Q: A phenylalanine juts from a helix of the target, a DUF4286 domain-containing protein from Candidatus Melainabacteria, and a designed nanobody is modelled against it.

The target sequence is: MLVYEVNLEVKEEAKFAFAGWLPGHIDQMLKFEGFKAAQWFFRNHEEEEREPDGTQLWTIQYIVESKDNLETYLKRHAPKMREEALTKFGDKFKASRRVLHLLSVAGADFGD

The starting nanobody is: EVQLVESGGGLVQAGGSLRLSCVASGINIANNAMAWYRQPPGNERDWVATIYGTETGYADSVKGRFTVSRDNAKNTLYLQMNSLEPEDTATYYCWDFRHRIWGQGTLVTVSS

Structure prediction before any mutation:
Amino acid sequence: MLVYEVNLEVKEEAKFAFAGWLPGHIDQMLKFEGFKAAQWFFRNHEEEEREPDGTQLWTIQYIVESKDNLETYLKRHAPKMREEALTKFGDKFKASRRVLHLLSVAGADFGD
Amino acid sequence: EVQLVESGGGLVQAGGSLRLSCVASGINIANNAMAWYRQPPGNERDWVATIYGTETGYADSVKGRFTVSRDNAKNTLYLQMNSLEPEDTATYYCWDFRHRIWGQGTLVTVSS
């Protein structure tokens, strides 16, 4: 199990349009083989000890079953998915990405 | 259980106005980002407007014509639609970002 994490910096002027578009994009991502779930987080500039810079800070974490699933996505689908966002929003956002490999899980359940 | 129920749709002539309502239960809409989407016949759902706290955002195609608002005491989201055009013909859906749920939709038909 892996987490494919997408970190977005979205300009304030585009935040609502981006947020209106993003649920459909996430739904498309979850159709790829091995992509099982997604969580969308807001990050606060102050809590990250950063100055406000006119952006919203968002993180989407995709739960992916295997490394092979993620590699297939990255090779075959990621260019198109990334181009769709760039075409629609241009220079109104930045994206960075990382891959997290699960080592262990502690605890029985995590409350809502 | 979270439920969203849209109403207020109908047939209207171009240039006319309608107000849509979305009554929510199982959530407090004052605490959530809420949105209107629309699905034109034979097309995908498109984002229309979002309200979060005191902030609102609109798709370019409806700016200046549509207003999203809410009545927290009635737990109800509204969409005031003015200067309606045939291109506004669609089923309109209320959306809750946190629970990712739709209402059943309300049909708006704008005749020329």
């Amino acid at each position: 199990m892996l987490v494919y994490e997408v970190n977005l910096e979205v300009k304030e002027e585009a935040k609502f349009a981006f947020a209106g578009w993003l649920p459909g994009h996430i739904d498309q991502m979850l159709k790829f083989e091995g992509f099982k779930a997604a969580q969308w987080f807001f990050r606060n500039h102050e809590e990250e000890e950063r100055e406000p810079d006119g952006t919203q800070l968002w993180t989407i974490q995709y739960i992916v079953e295997s490394k092979d699933n993620l590699e297939t996505y990255l090779k075959r689908h990621a260019p198109k998915m990334r181009e769709e966002a760039l075409t629609k929003f241009g220079d109104k956002f930045k994206a960075s990405r990382r891959v997290l490999h699960l080592l262990s899980v502690a605890g029985a359940d995590f409350g809502d | 259980e979270v439920q969203l129920v849209e109403s207020g749709g109908g047939l209207v002539q171009a240039g006319g106005s309608l107000r849509l309502s979305c009554v929510a239960s199982g959530i407090n809409i004052a605490n959530n980002a809420m949105a209107w989407y629309r699905q034109p016949p034979g097309n995908e759902r498109d984002w229309v407007a979002t309200i979060y706290g005191t902030e609102t955002g609109y798709a370019d195609s409806v700016k200046g014509r549509f207003t999203v608002s809410r009545d927290n005491a009635k737990n109800t989201l509204y969409l005031q639609m003015n200067s309606l055009e045939p291109e506004d013909t669609a089923t309109y859906y209320c959306w809750d970002f946190r629970h990712r749920i739709w209402g059943q939709g309300t049909l708006v038909t704008v005749s020329s």

How do the two meet?

A: The structures and outcomes here are a model's predictions, plausible but unconfirmed by experiment. Numbering runs sequentially along each chain, with no antibody scheme.

That phenylalanine is the target's Phe16. The binder's Thr50 and Glu55, in the CDR2 loop, rest against it, as does framework Trp47, which also covers target Ala17 and Gly20. Glu55 forms a salt bridge with target Lys15, though it lies near the like charge of target Glu12. Framework Tyr37 sits against target Gly20 and hydrogen-bonds to its backbone. In the binder's CDR3, Trp95 touches target Pro23, Phe97 lies against target Ala19, Pro23 and Trp40, and Arg100 pairs with target Asp27.

Q: What does tyrosine in place of the binder's Phe97 do?

A: The calculation favors it, and this mutant becomes the running best. The ring keeps its contacts with target Ala19, Pro23 and Trp40 and gains a hydrogen bond to the Ala19 backbone. The added hydroxyl probably supplies a polar anchor at no cost in packing.

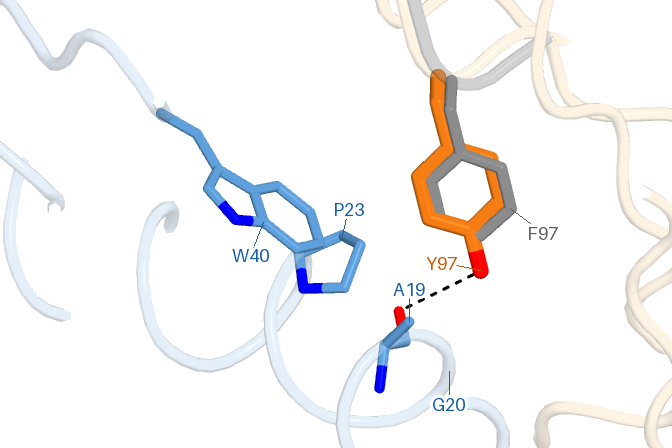
Tyrosine (new, orange) in place of Phe97 (old, gray), with target Ala19, Gly20, Pro23 and Trp40 in blue. Dashes in these pictures mark polar contacts in a single prediction; the discussion ignores those that don't recur across predictions.

Q: How about serine in place of Glu55, with asparagine in place of Tyr97?

A: That pair is strongly disfavored. The model cannot place the nanobody reliably, so there are no new contacts to read. Serine lacks the charge that pairs with target Lys15, and asparagine lacks the ring that meets target Pro23 and Trp40. Either loss could matter.

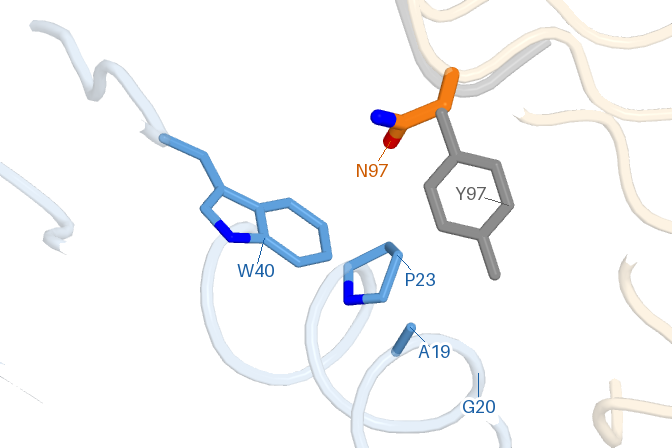
Asparagine in place of Tyr97, overlaid on the earlier pose, with target Ala19, Gly20, Pro23 and Trp40.

Q: And serine in place of Asn31, with tyrosine in place of Arg100?

A: This mutant is disfavored. Position 31, in CDR1, has no lasting contact with the target in either form. In the running best, Arg100 hydrogen-bonds to the backbone of target Pro23 besides pairing with Asp27. Tyrosine keeps the backbone bond and leans on Pro23, but the salt bridge becomes a hydrogen bond, and the binder's Tyr97 loses touch with Pro23. Those changes may explain the drop, although neither swap is isolated.

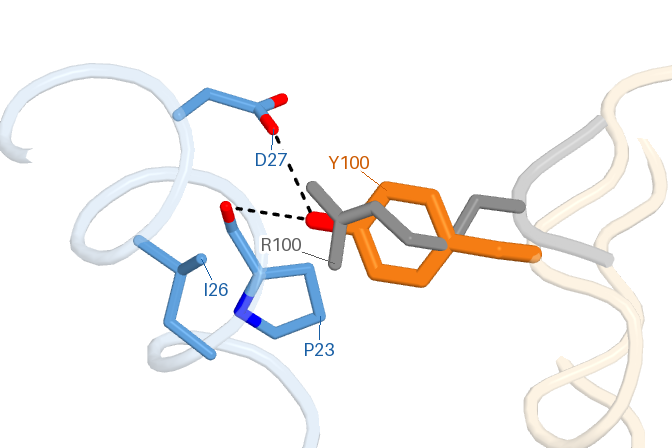
Tyrosine in place of Arg100, with target Pro23, Ile26 and Asp27.

Q: What about serine in place of Glu55 on its own?

A: The calculation disfavors it. Serine still touches target Phe16, but the salt bridge to Lys15 is gone, which suggests the charge is useful. The setback is smaller than when asparagine at 97 accompanies it, so that swap probably adds harm of its own.

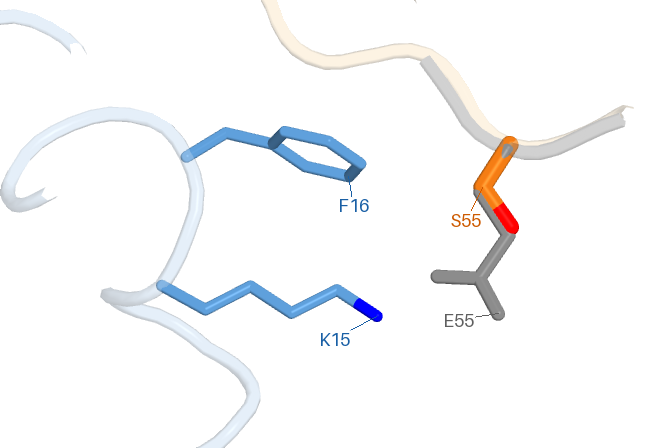
Serine in place of Glu55, with target Lys15 and Phe16.

Q: How does tryptophan in place of Glu55 fare?

A: It is heavily disfavored, and no dependable arrangement of the complex emerges. Tryptophan cannot form glutamate's salt bridge with target Lys15, and its bulk may be hard to fit beside Phe16.

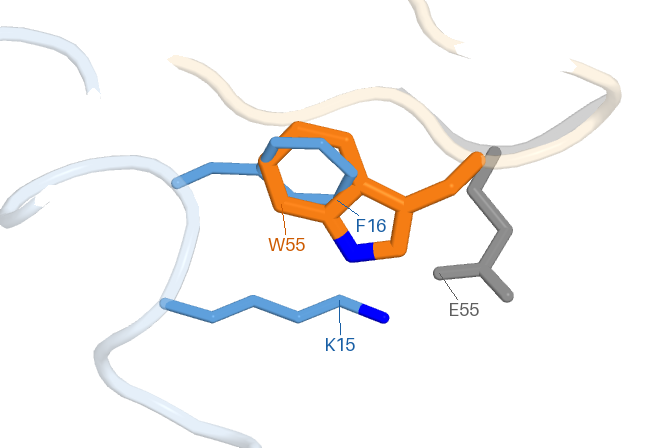
Tryptophan in place of Glu55, overlaid on the earlier pose, with target Lys15 and Phe16.

Q: What happens with glutamine in place of Arg100?

A: The calculation disfavors it by a wide margin. Arginine reaches both target Asp27 and the Pro23 backbone, whereas glutamine holds on to nothing consistently. It is polar but shorter and neutral, so reach, charge or both seem to count here.

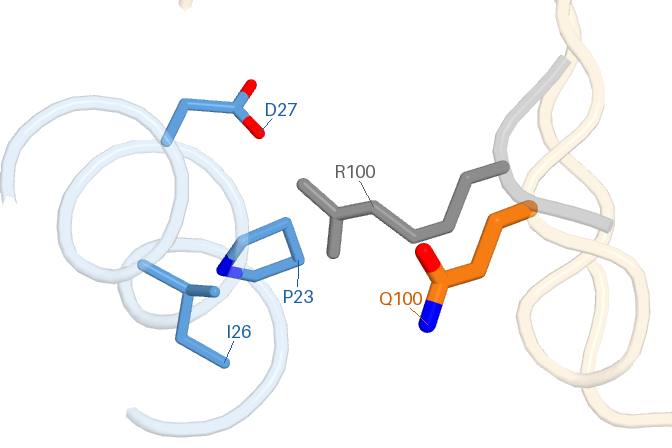
Glutamine in place of Arg100, with target Pro23, Ile26 and Asp27.

Q: And tryptophan in place of Tyr97?

A: This swap is strongly disfavored, leaving the nanobody's placement uncertain. The larger ring may not fit among target Ala19, Pro23 and Trp40, and it has no hydroxyl to offer the Ala19 backbone. Being aromatic is apparently not enough.

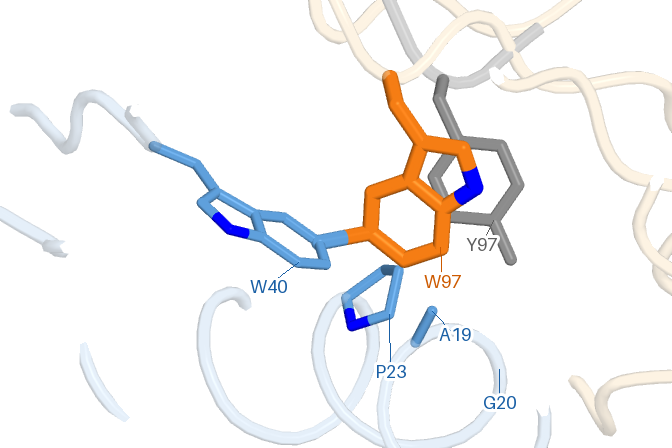
Tryptophan in place of Tyr97, with target Ala19, Gly20, Pro23 and Trp40.

Q: What comes of serine in place of Thr56, in CDR2?

A: It is favored, and joins Tyr97 in the running best. The swap removes a methyl group and keeps the hydroxyl. Both residues only graze target Phe16, so the contacts do not explain the gain.

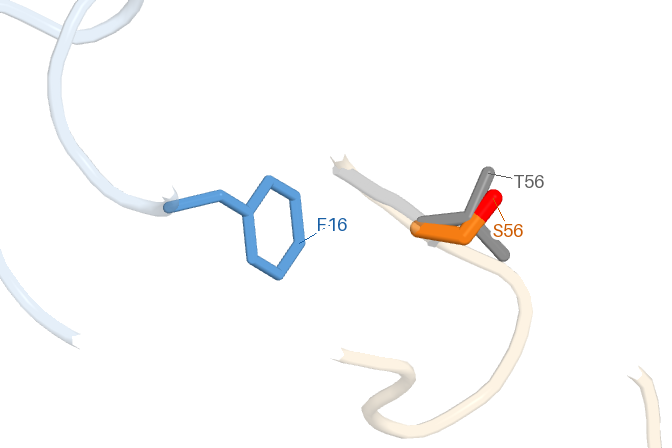
Serine in place of Thr56, with target Phe16.

Q: How about threonine in place of Glu55?

A: The calculation disfavors this mutant. Like serine, threonine stays against target Phe16 but gives up the salt bridge to Lys15. A small hydroxyl side chain seems a poor substitute for a carboxylate that can reach the lysine.

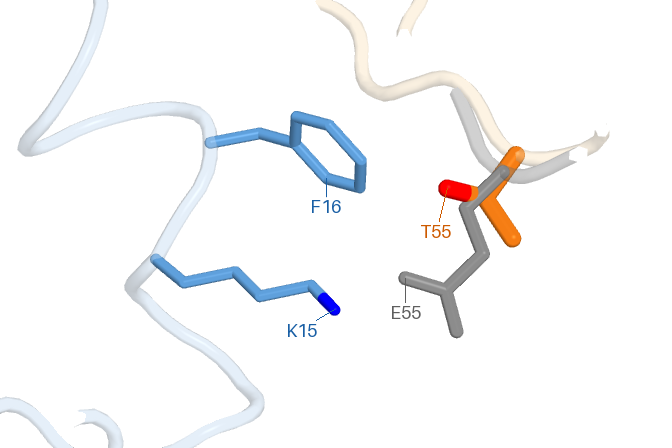
Threonine in place of Glu55, with target Lys15 and Phe16.

Q: What does alanine in place of Gly57 do?

A: It is sharply disfavored. This CDR2 glycine only brushes target Phe16, yet with a methyl group added the model no longer settles on a complex. There may be no room for a side chain, or the loop may need a backbone shape that glycine adopts most easily.

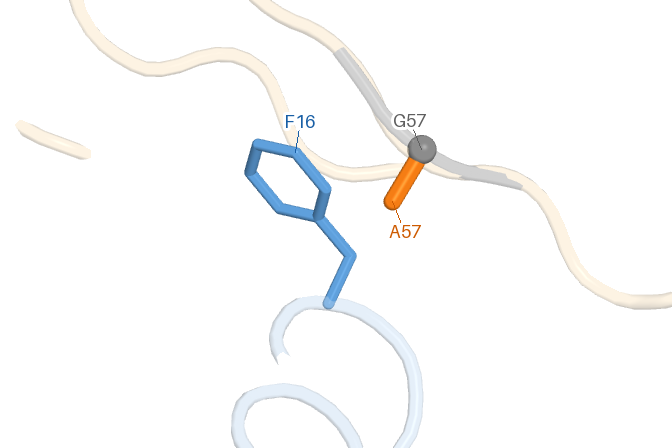
Alanine in place of Gly57, overlaid on the earlier pose, with target Phe16.

Q: And tyrosine in place of His99?

A: The calculation is essentially indifferent, and the running best keeps histidine. Although this CDR3 position neighbors Arg100, neither ring makes a persistent contact with the target, which fits the lack of effect.

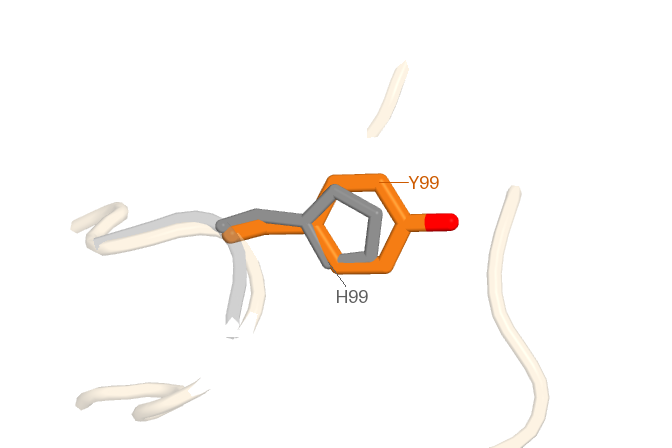
Tyrosine in place of His99, with no target residue near enough to be drawn.

Q: What about glutamate in place of Thr50, together with serine in place of Arg100?

A: Together they are strongly disfavored, with no trustworthy pose. Glutamate puts a charge where threonine rests on target Phe16, and burying a charge is usually costly. Serine lacks the length and charge with which arginine engages target Pro23 and Asp27. The blame cannot be divided between them.

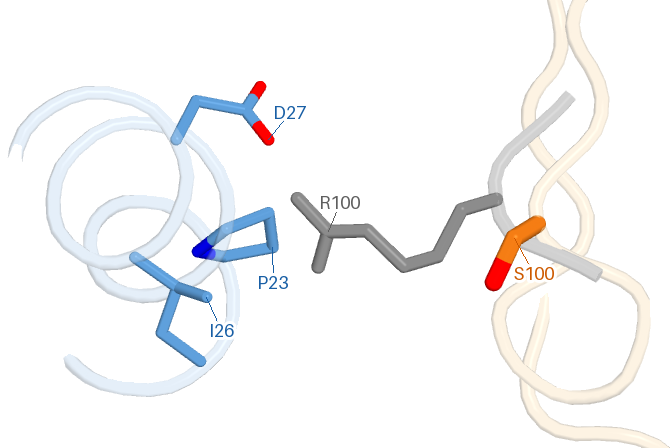
Serine in place of Arg100, overlaid on the earlier pose, with target Pro23, Ile26 and Asp27.

Q: How does phenylalanine in place of Gly57 come out?

A: The calculation heavily disfavors it. A ring could in principle stack on target Phe16, which glycine hardly reaches, but the model finds no convincing way to seat this mutant. As with alanine, crowding or backbone strain is a likely cause.

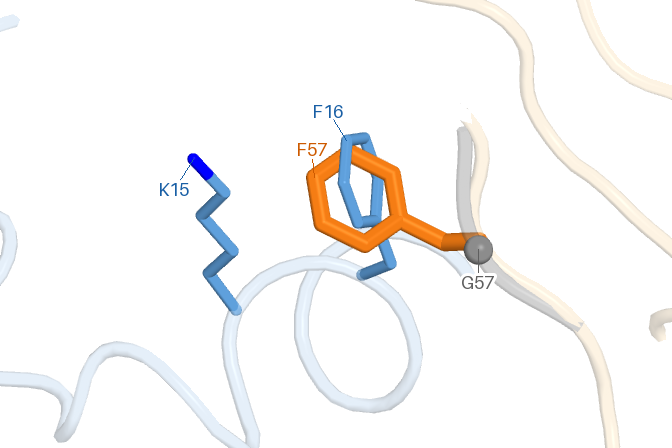
Phenylalanine in place of Gly57, overlaid on the earlier pose, with target Lys15 and Phe16.

Q: What about methionine in place of Ala33, with glutamate in place of Tyr52?

A: This pair is favored, and both swaps enter the running best alongside Ser56 and Tyr97. In CDR1, alanine has no stable contact, while the longer methionine reaches target Trp40. In CDR2, tyrosine only skims target Phe16, while glutamate lies against it, perhaps through its methylene groups. Fuller packing on these aromatic residues is a reasonable explanation, but neither swap can be credited alone.

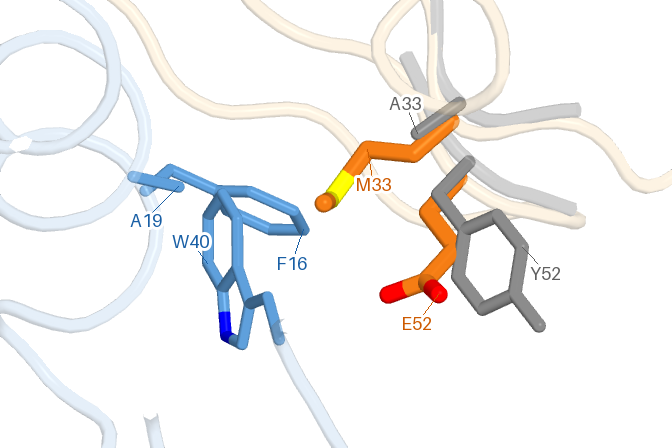
Methionine in place of Ala33 and glutamate in place of Tyr52, with target Phe16, Ala19 and Trp40.

Q: And aspartate in place of Gly57, with arginine in place of Tyr97?

A: The combination is disfavored by a large margin, and its geometry is unresolved. It removes the glycine near target Phe16 and also trades the ring against target Ala19, Pro23 and Trp40 for a flexible, charged chain. Given the other swaps at 57, losing glycine might be enough by itself.

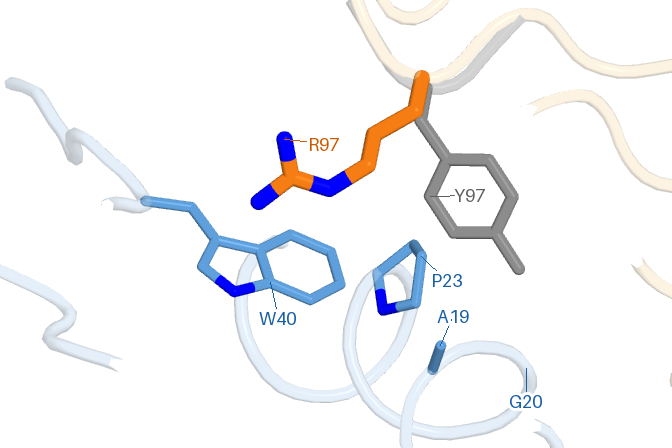
Arginine in place of Tyr97, overlaid on the earlier pose, with target Ala19, Gly20, Pro23 and Trp40.

Q: What happens with arginine in place of Gly57?

A: It is strongly disfavored, and the model cannot say where the nanobody sits. A positive charge near target Lys15 might be unwelcome, but neutral side chains also fare badly here, so the loss of glycine is the simpler explanation.

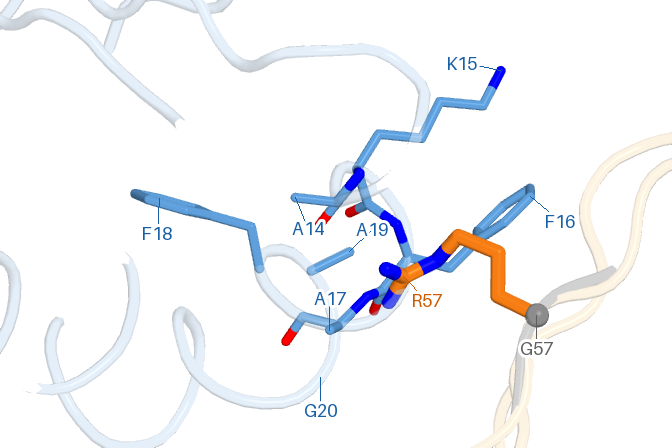
Arginine in place of Gly57, overlaid on the earlier pose, with target residues Ala14 through Gly20.

Q: How about serine in place of Gly57?

A: The calculation sharply disfavors it. Glycine's light touch on target Phe16 gives way to an uncertain complex. With small, large, polar and nonpolar replacements behaving alike, the position appears to need the absence of a side chain.

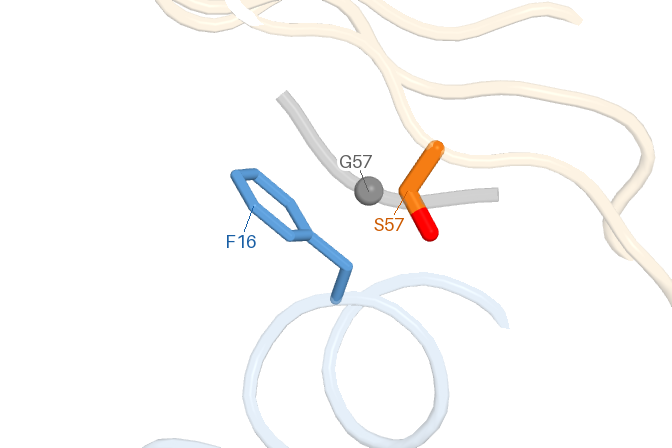
Serine in place of Gly57, with target Phe16.

Q: What does isoleucine in place of Tyr97 do?

A: This mutant is heavily disfavored. Isoleucine still meets target Pro23 and Trp40, but loses both the packing and the hydrogen bond at Ala19. Other binder residues suffer too: Met33 leaves target Trp40, Trp95 leaves target Pro23, and Arg100 loses its bond to that proline's backbone. The flat tyrosine ring seems to seat its neighbors in a way that a shorter, branched chain cannot.

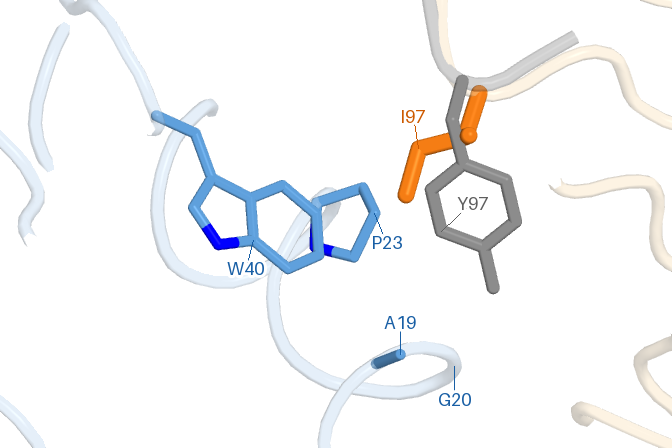
Isoleucine in place of Tyr97, with target Ala19, Gly20, Pro23 and Trp40.

Q: What comes of threonine in place of Gly57, with lysine in place of Arg100?

A: The calculation strongly disfavors the pair and yields no reliable picture of the interface. Lysine keeps the positive charge, but may not reproduce arginine's hold on both target Asp27 and the Pro23 backbone. Losing the glycine beside target Phe16 could account for the result by itself, so this mutant says little about lysine at 100.

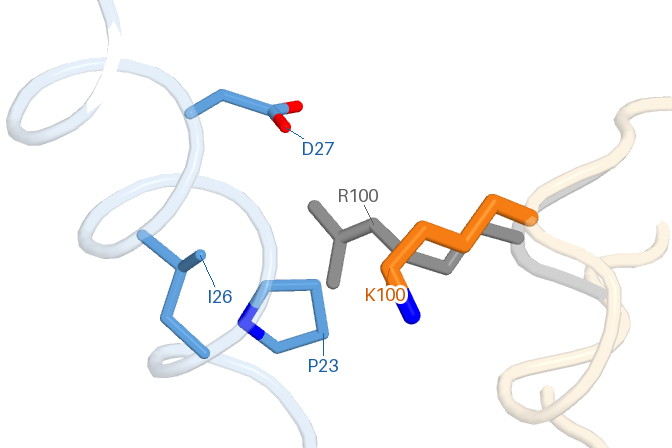
Lysine in place of Arg100, overlaid on the earlier pose, with target Pro23, Ile26 and Asp27.

Q: Which design is best overall?

A: It is the one carrying Met33, Glu52, Ser56 and Tyr97. The calculation strongly favors it over the start, and its interface is predicted with confidence.

Its sequence is: EVQLVESGGGLVQAGGSLRLSCVASGINIANNMMAWYRQPPGNERDWVATIEGTESGYADSVKGRFTVSRDNAKNTLYLQMNSLEPEDTATYYCWDYRHRIWGQGTLVTVSS

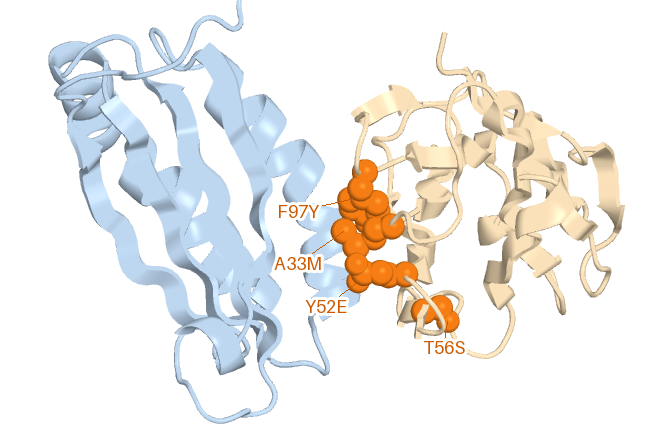
The whole final complex, with the target pale blue, the binder pale orange and the side chains that differ from the start as orange spheres.

Q: So what does this target want from a binder?

A: The predictions favor close packing along the target's helical surface, with a salt bridge toward each end. Around target Phe16, they favor a binder with Trp47, Thr50, Glu52 and Glu55, the last pairing with target Lys15 despite the nearby Glu12. In the middle, the binder's Tyr37 bonds to the backbone of target Gly20, and its Trp95 rests on target Pro23. Tyr37, Trp47 and Trp95 are never varied, so their value is inferred from contacts alone.

At binder position 97 the preference is for tyrosine, whose ring lies against target Ala19, Pro23 and Trp40 and whose hydroxyl can bond to the backbone. At 100 it is for arginine, long and positive, facing target Asp27. Met33, which reaches target Trp40, is favored as a pair with Glu52, and serine is preferred to threonine at 56 for no evident reason.

The predictions argue against small neutral or bulky residues at 55, against tryptophan or isoleucine at 97, and against shortening and neutralizing Arg100. They also disfavor every replacement tried for Gly57, even though that glycine scarcely meets the target.